# Fitting a nanobody to a plasmid stabilization system protein

How does a binder cover a hydrophobic patch that is surrounded by charge? On this target, a plasmid stabilization system protein, the site is mostly helical, with aromatic and aliphatic side chains lying among arginines and aspartates. A nanobody must bury nonpolar surface without stranding those charges away from water or a partner.

Target sequence: MTGYDFHPEARFDLDEIWEFIRADNLDAADRMIAEILSRIRALVPFPGQGHRRPDLTSRPLRFILVREYLIAYAPDEKPLWVVAVMHGRRSPRVMAAILRSREGRA

Starting nanobody: QLQLVESGGGLVQAGGSMRLSCAASGFIEPVVMGWHRQAPGKQRELVAKIVVFMIYIDDSVKGRFTISRDNTKNTVYLQMNSLKVEDTAVYYCAALVAGDSRIPDYWGQGTQVTVSS

Modelled complex:
């Protein structure tokens, strides 16, 4: 039990990141996923360390940045619920739409 | 600290099947687990791995090999079907743990798979 879990679409987000990087460097792809997961795991004991983004959502989500990836999570869920892992250069409107499409645990 | 123990290798006839297991024991939860193989006189090559819930399978074994993971036991399985003589190799389990080290992080001692014609 890791103390966190993923929205199904957030799992596909990780797959997309991994596939994108491994086209050039498989070791770098693995290291990026490991770094993202390490940072998410660190949220479990201190879920409030991320920041809010009211420009993206009115939901009680918080965000951390891992390199160029913005990680959206619900700090009050047990297990801690990761909603999305998005490239940080996506427009706020696109990111907001992604987050709206991922309400709930399904 | 992580230890990897492979099992399930041995002798099998071409066209047959075999399942390898790799159990991870220790205080840590692997992020990546997978299998490499090394045939005599050849370089070690990646066969398949699981990165959390994402699966990579090398093209040379795609459609014949599948990989799965039981997170409750920290165990990864390689199901090898339609085995060919060229699949003969020592198969090594490998793992990477989050936030600790570089890839590959840990290796098993290997298990011999021999495919006879």
């Amino acid at each position: 039990m890791t103390g966190y879990d993923f929205h199904p679409e957030a799992r596909f987000d990780l797959d997309e990141i991994w596939e994108f990087i491994r086209a050039d460097n498989l070791d770098a792809a693995d290291r990026m996923i490991a770094e993202i997961l390490s940072r998410i795991r660190a949220l479990v004991p201190f879920p409030g360390q991320g920041h809010r983004r009211p420009d993206l959502t009115s939901r009680p989500l918080r965000f951390i940045l891992v390199r160029e990836y913005l990680i959206a999570y619900a700090p009050d869920e047990k297990p801690l619920w990761v909603v999305a892992v998005m490239h940080g250069r996506r427009s706020p409107r696109v990111m907001a739409a992604i987050l709206r499409s991922r309400e709930g645990r399904a | 600290q992580l230890q990897l123990v492979e099992s399930g290798g041995g002798l099998v006839q071409a066209g047959g099947s075999m399942r390898l297991s790799c159990a991870a024991s220790g205080f840590i939860e692997p992020v990546v687990m997978g299998w490499h193989r090394q045939a005599p006189g050849k370089q070690r090559e990646l066969v398949a791995k699981i990165v959390v819930f994402m699966i990579y399978i090398d093209d040379s074994v795609k459609g014949r090999f599948t990989i799965s993971r039981d997170n409750t036991k920290n165990t990864v399985y390689l199901q090898m079907n339609s085995l060919k003589v060229e699949d003969t190799a020592v198969y090594y389990c490998a793992a990477l743990v989050a936030g600790d080290s570089r890839i590959p992080d840990y290796w098993g001692q290997g298990t011999q798979v021999t495919v006879s014609s």

All structures and outcomes here come from a computational model, so they are plausible predictions that no experiment has checked. Residues are numbered sequentially along each chain, not by an antibody scheme. Every mutation is in the nanobody, and each variant is compared with the parent sequence, the best design up to that point.

## 1. Leu96→Phe + Gly99→Leu

What follows when two CDR3 residues become bulkier?

The variant ranks worse. In the parent sequence, Leu96 rests against the target's Asp30, and Gly99 grazes its Ala34 and Ser38. The variant cannot be placed reliably on the target, so crowding is only a possible cause, and neither mutation can be singled out.

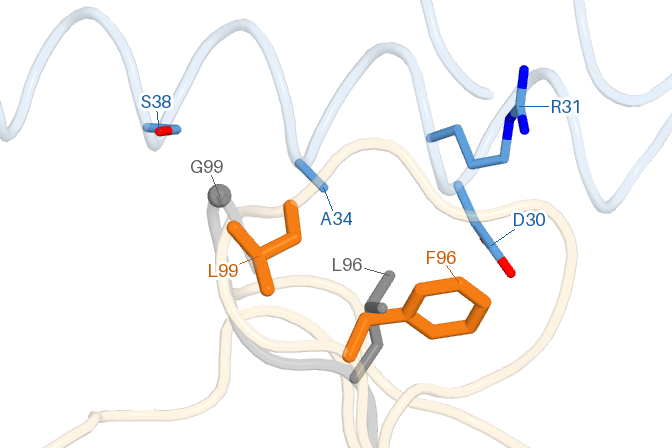
Leu96→Phe and Gly99→Leu, with old side chains in gray, new ones in orange, and target Asp30, Arg31, Ala34 and Ser38 in blue. Here and below, any dashes link polar atoms that lie close in one sampled model; only those that persist from model to model count as bonds in the text.

## 2. Val51→Trp + Ala98→Asn

How does an indole in CDR2 fare alongside an amide in CDR3?

Predicted affinity falls. Val51 ordinarily sits against target Trp18 and Ile33, and Ala98 against target Ser38, but the variant has no dependable binding geometry. Tryptophan may be too large for the valine's space, though asparagine could also contribute.

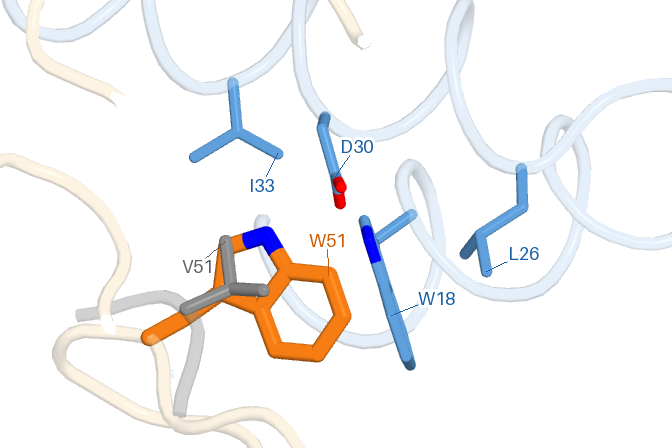
Val51→Trp laid onto the parent's pose, near target Trp18, Leu26, Asp30 and Ile33.

## 3. Leu96→Asp

What does a negative charge do at position 96?

It is expected to hurt. Leucine's contact with target Asp30 gives way to an uncertain complex. A reasonable inference is that aspartate both removes nonpolar surface and brings like charges together.

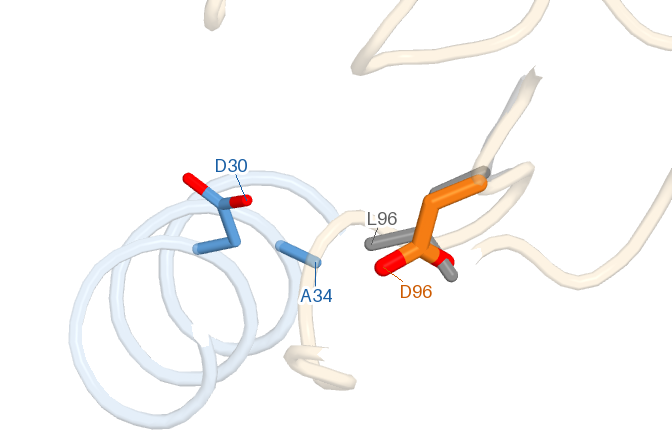
Leu96→Asp laid onto the parent's pose, beside target Asp30 and Ala34.

## 4. Glu29→Thr + Val52→Ile

What is the net effect of removing a CDR1 charge and lengthening a CDR2 side chain?

The ranking is essentially unchanged, and the parent sequence stays. Thr29 loses the glutamate's salt bridge to target Arg41, while Ile52 keeps valine's contact with target Leu37 and adds Ile33. Binder Leu96 also reaches target Arg31. The loss and the gains may cancel.

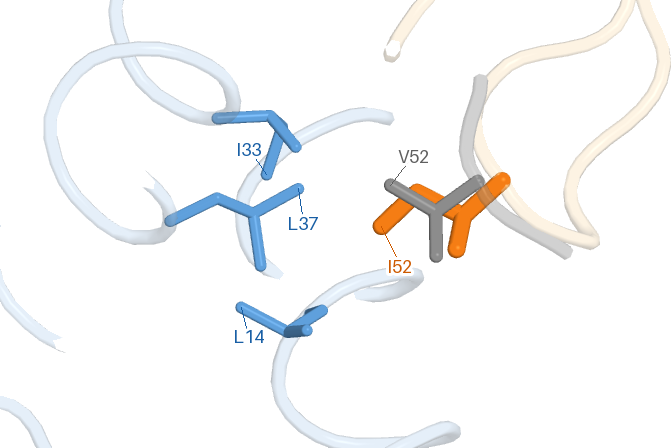
Val52→Ile with target Leu14, Ile33 and Leu37.

## 5. Val51→Phe

How does an aromatic ring at position 51 perform alone?

This is a predicted loss. Valine fits against target Trp18 and Ile33, whereas phenylalanine leaves the model without a trustworthy arrangement. With no accompanying mutation, the result suggests that this spot has little room for a ring.

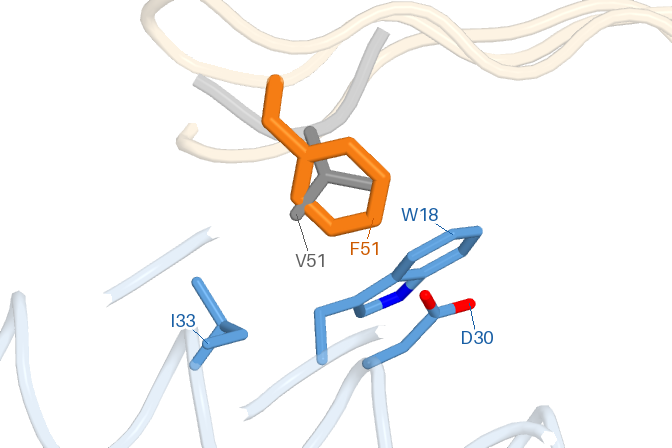
Val51→Phe with target Trp18, Asp30 and Ile33.

## 6. Ala98→Trp

What happens when a small CDR3 residue becomes tryptophan?

Predicted affinity holds about level, and the mutation is not kept. Alanine touches target Ser38, and tryptophan extends to Arg41 as well. The position evidently has room, but a wider contact does not guarantee a gain.

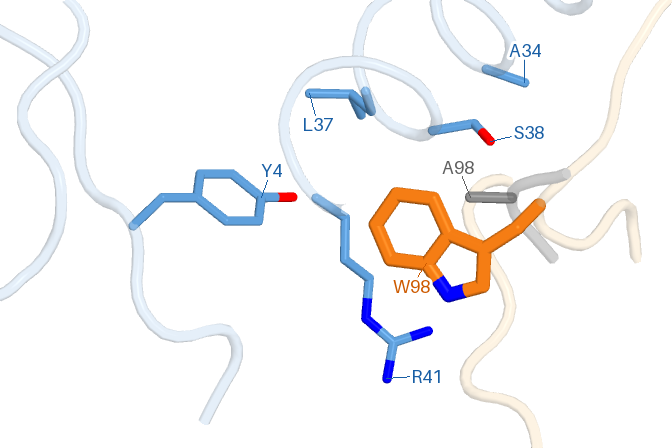
Ala98→Trp with target Tyr4, Ala34, Leu37, Ser38 and Arg41.

## 7. Ile28→Gly + Asp100→Gly

What comes of placing a glycine in both CDR1 and CDR3?

The variant ranks far better and becomes the parent sequence. Neither position holds a lasting contact with the target, before or after. Elsewhere, binder Tyr56 gains target Leu26 and binder Leu96 gains target Ala34, while binder Met54 leaves target Leu14.

These shifts do not explain so large an effect. Glycine may let the loops settle differently, or removing the charge may help, but the two mutations cannot be separated.

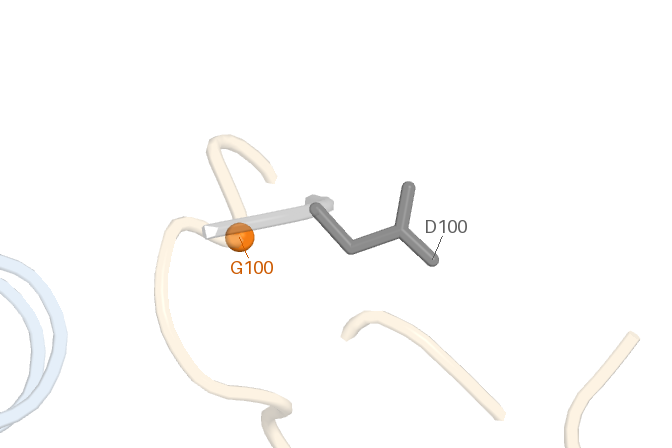
Asp100→Gly, with no target residue near enough to be drawn.

## 8. Val31→Ile + Ile103→Asp

How does an extra carbon in CDR1 combine with an acid in CDR3?

Together they are expected to hurt. Ile31 keeps target Ala34 and Leu37 but loses valine's contact with Ile33. Asp103 trades isoleucine's packing against target Asp27 and Arg31 for a backbone hydrogen bond to Arg31, and binder Ala98 leaves target Ser38. New contacts from binder Met54 and Leu96 apparently fail to compensate.

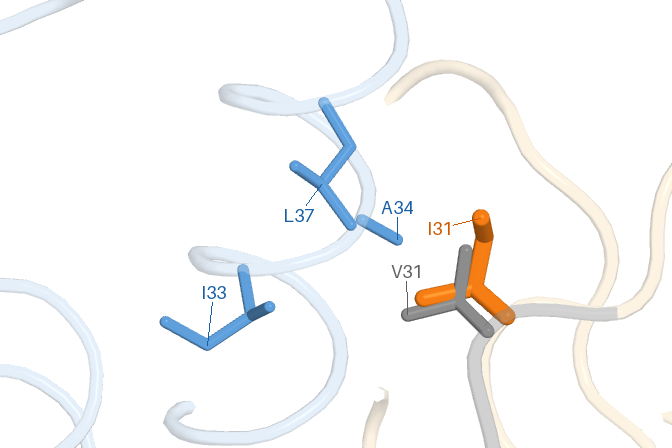
Val31→Ile with target Ile33, Ala34 and Leu37.

## 9. Val31→Ile + Val51→Tyr

What if the same isoleucine is paired with tyrosine at position 51?

Predicted affinity falls steeply. The two valines together cover target Trp18, Ile33, Ala34 and Leu37, and their replacements yield no convincing complex. Tyrosine fits the pattern of the other rings at position 51, although Ile31 may share responsibility.

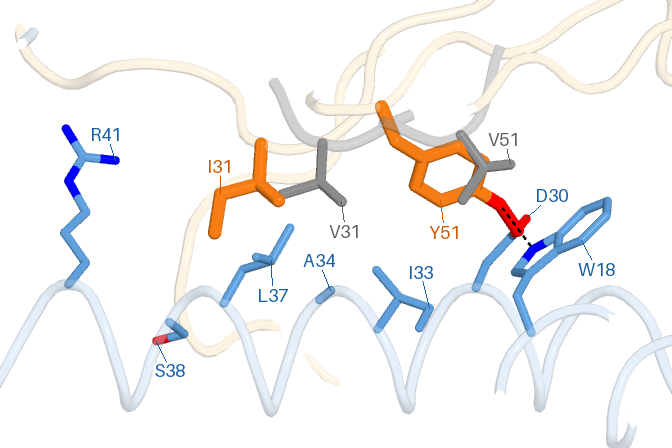
Val31→Ile and Val51→Tyr amid target residues including Trp18, Ile33, Ala34 and Leu37.

## 10. Val32→Glu + Ile103→Lys

How do two new charges fare beside the charged part of the site?

They bring a large predicted loss. In the parent sequence, Val32 lies against target Asp30, and Ile103 against target Asp27 and Arg31. The variant's placement is unresolved, but glutamate could repel the target's Asp30, and lysine its Arg31.

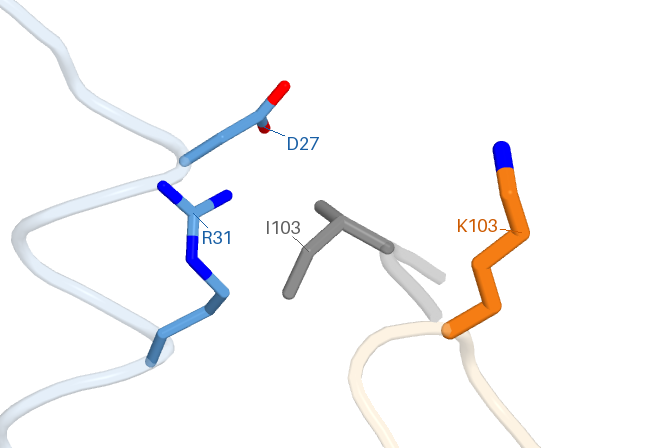
Ile103→Lys with target Asp27 and Arg31.

## 11. Val51→Thr

What changes when position 51 keeps its shape but gains a hydroxyl?

The design ranks far worse. Valine's packing against target Trp18 and Ile33 is replaced by no reliable fit at all. Because threonine is nearly the same size, polarity is the likely cause: burying a hydroxyl among nonpolar groups costs it its hydrogen bonds to water.

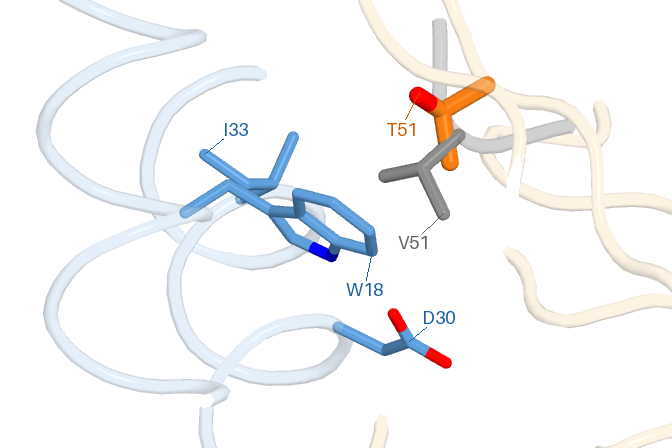
Val51→Thr laid onto the parent's pose, near target Trp18, Asp30 and Ile33.

## 12. Ala98→Val

What does a small branched side chain do at position 98?

Predicted affinity rises, and Val98 joins the parent sequence. It keeps alanine's contact with target Ser38 and adds Ala34, probably filling space along the helix.

Nearby contacts shift too. Binder Glu29 meets target Thr2, and binder Met54 meets target Ile33. Binder Val32 draws back from target Asp30, while binder Ile103 exchanges its packing against target Asp27 and Arg31 for a backbone hydrogen bond to Arg31.

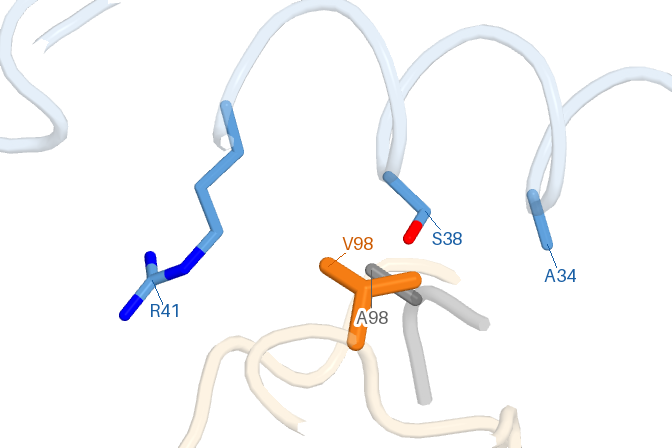
Ala98→Val with target Ala34, Ser38 and Arg41.

## 13. Gly99→Trp

How does the neighboring position respond to a large ring?

The variant ranks worse. Gly99 only skims target Arg41, and tryptophan finds no stable partner. Contacts appear elsewhere, including a backbone hydrogen bond from binder Gly100 to target Ser38, so the interface does not explain the result. The loop may need glycine's flexibility.

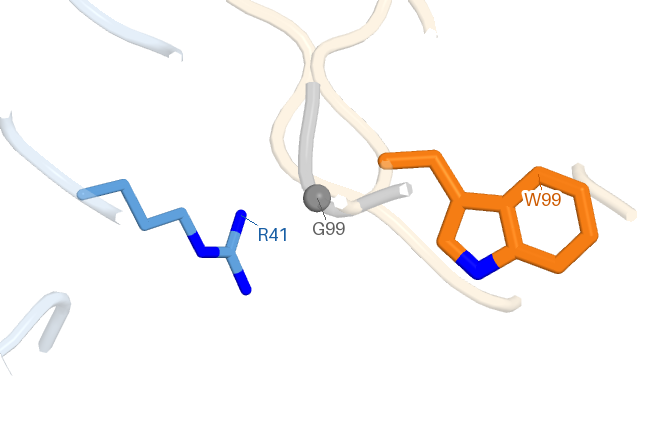
Gly99→Trp with target Arg41.

## 14. Val32→Phe

What is the effect of an aromatic side chain at position 32 in CDR1?

It is expected to hurt considerably. Valine just brushes target Asp30, whereas phenylalanine reaches target Ile33. Binder Val51 and Met54 both lose that isoleucine, and binder Glu29 loses a hydrogen bond to target Tyr4. Despite some gains elsewhere, the ring seems to displace more useful contacts.

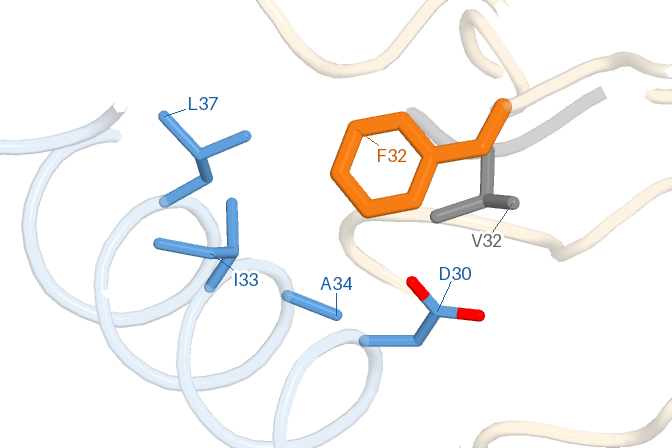
Val32→Phe with target Asp30, Ile33, Ala34 and Leu37.

## 15. Ile55→Trp + Val98→Leu

Where does more hydrophobic bulk in both CDR2 and CDR3 lead?

It leads to a large predicted loss. Position 55 makes only glancing contact with target Trp18 in either form. Leu98 adds target Leu37 and Arg41 to valine's Ala34 and Ser38, while binder Met54 loses target Ile33. These contacts do not account for the size of the drop, and either mutation could be responsible.

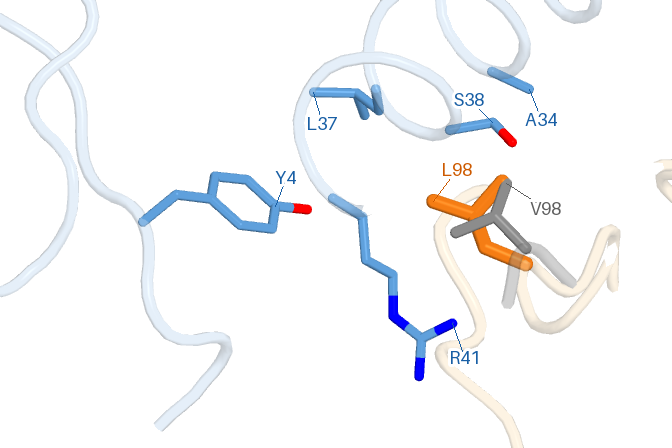
Val98→Leu with target Tyr4, Ala34, Leu37, Ser38 and Arg41.

## 16. Glu29→Phe + Tyr56→Val

What happens when CDR1 gains a ring and CDR2 gives one up?

Predicted affinity falls. Phe29 lies against target Thr2 and Arg41 but cannot reproduce glutamate's salt bridge to Arg41 or hydrogen bond to Tyr4. Val56 retains target Trp18 but lacks tyrosine's reach to Leu26. Either loss could matter.

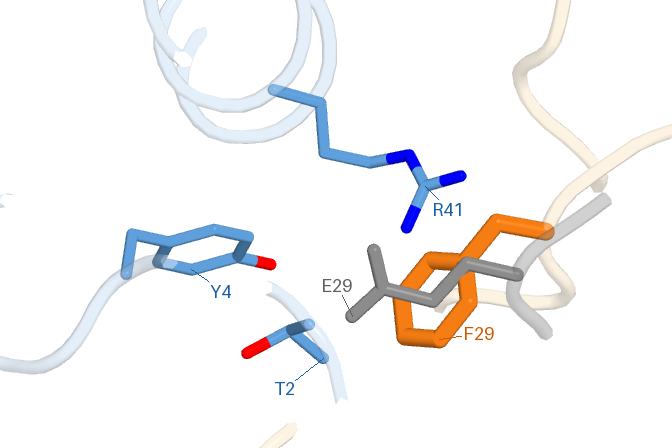
Glu29→Phe with target Thr2, Tyr4 and Arg41.

## 17. Leu96→Ile + Val98→Ile

How do two new isoleucines fare in CDR3?

They give a predicted gain, and both are carried forward. Position 96 shifts from target Asp30 to Arg31, and Ile98 extends from target Ala34 and Ser38 to Leu37 and Arg41. Binder Phe53 also gains target Phe6, and binder Ile103 gains target Ser38.

Leu98 reaches the same residues in variant 15, so reach alone is not the explanation. Side-chain branching or the accompanying mutation may make the difference.

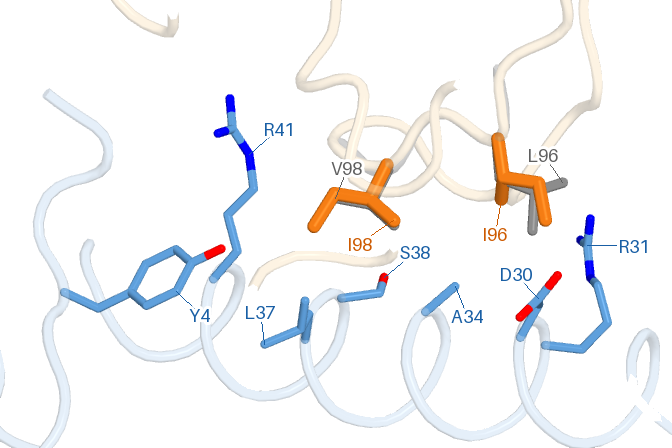
Leu96→Ile and Val98→Ile amid target residues including Asp30, Arg31, Ala34, Leu37, Ser38 and Arg41.

## 18. Val52→Tyr

What does a ring do at position 52 in CDR2?

The variant ranks better and becomes the parent sequence. Valine touches only target Leu37, while tyrosine spans Phe6, Leu14 and Leu37. Binder Phe53 gives up target Phe6 and gains Asp15, and binder Val51 adds target Asp30. Unlike position 51, this one appears to face a hydrophobic surface broad enough for a ring.

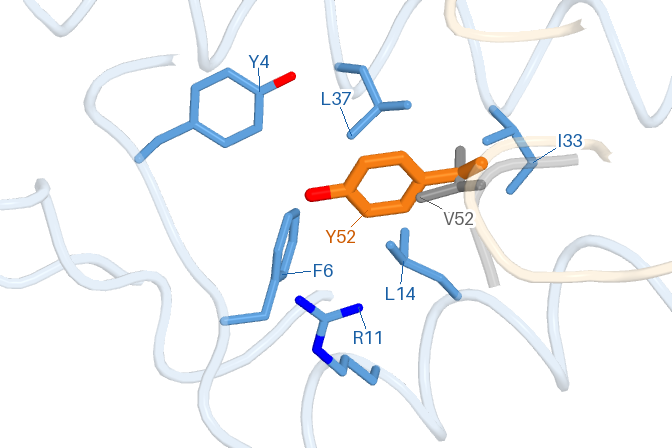
Val52→Tyr with target Tyr4, Phe6, Arg11, Leu14, Ile33 and Leu37.

## 19. Val51→Ile + Ile103→Glu

How does a conservative CDR2 mutation combine with a glutamate in CDR3?

Predicted affinity falls sharply. In the parent sequence, Val51 contacts target Trp18, Asp30 and Ile33, while Ile103 lies along target Ala34, Glu35 and Ser38 and makes a backbone hydrogen bond to Arg31. The variant has no well-defined docking. Ile51 may crowd its neighbors, Glu103 may repel target Glu35, or both.

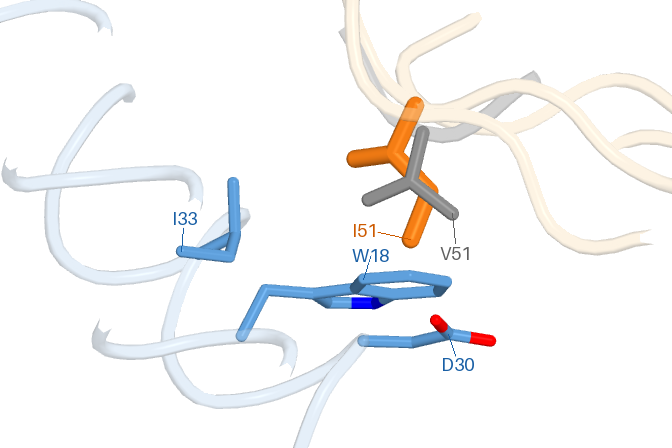
Val51→Ile with target Trp18, Asp30 and Ile33.

## The resulting design

Variant 18 is the best overall and ranks far better than the start. It carries Ile28→Gly + Val52→Tyr + Leu96→Ile + Ala98→Ile + Asp100→Gly, and its interface is modelled with confidence.

Final sequence: QLQLVESGGGLVQAGGSMRLSCAASGFGEPVVMGWHRQAPGKQRELVAKIVYFMIYIDDSVKGRFTISRDNTKNTVYLQMNSLKVEDTAVYYCAAIVIGGSRIPDYWGQGTQVTVSS

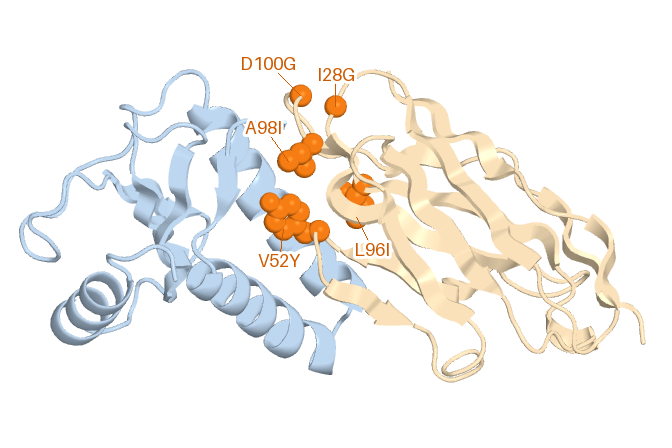
The final complex, with the target in pale blue, the nanobody in pale orange and side chains that differ from the start as orange spheres.

## What this target wants from a binder

The predictions favor a hydrophobic CDR2. Binder Val51 sits against target Trp18 and Ile33, where a small nonpolar side chain seems necessary, while the aromatic Tyr52 covers target Phe6, Leu14 and Leu37. Binder Phe53, Met54 and Tyr56 extend the cover across target Arg11, Asp15, Trp18 and Leu26.

Along the target helix from Arg31 to Arg41, they favor branched aliphatic residues at binder positions 31, 96, 98 and 103. Complementary charges border this packing: binder Glu29, Lys49 and Asp105 pair with target Arg41, Asp30 and Arg31, respectively. Glycines at binder positions 28 and 100 are favored as a pair, for reasons the contacts leave open.

In the binder, the predictions argue against a ring or a hydroxyl at 51, phenylalanine at 32, aspartate at 96 and tryptophan at 99. Charges at 32 and 103 also look unfavorable, though they appear only alongside other mutations. Added bulk is expected to help only where it fits without unsettling the packing around it.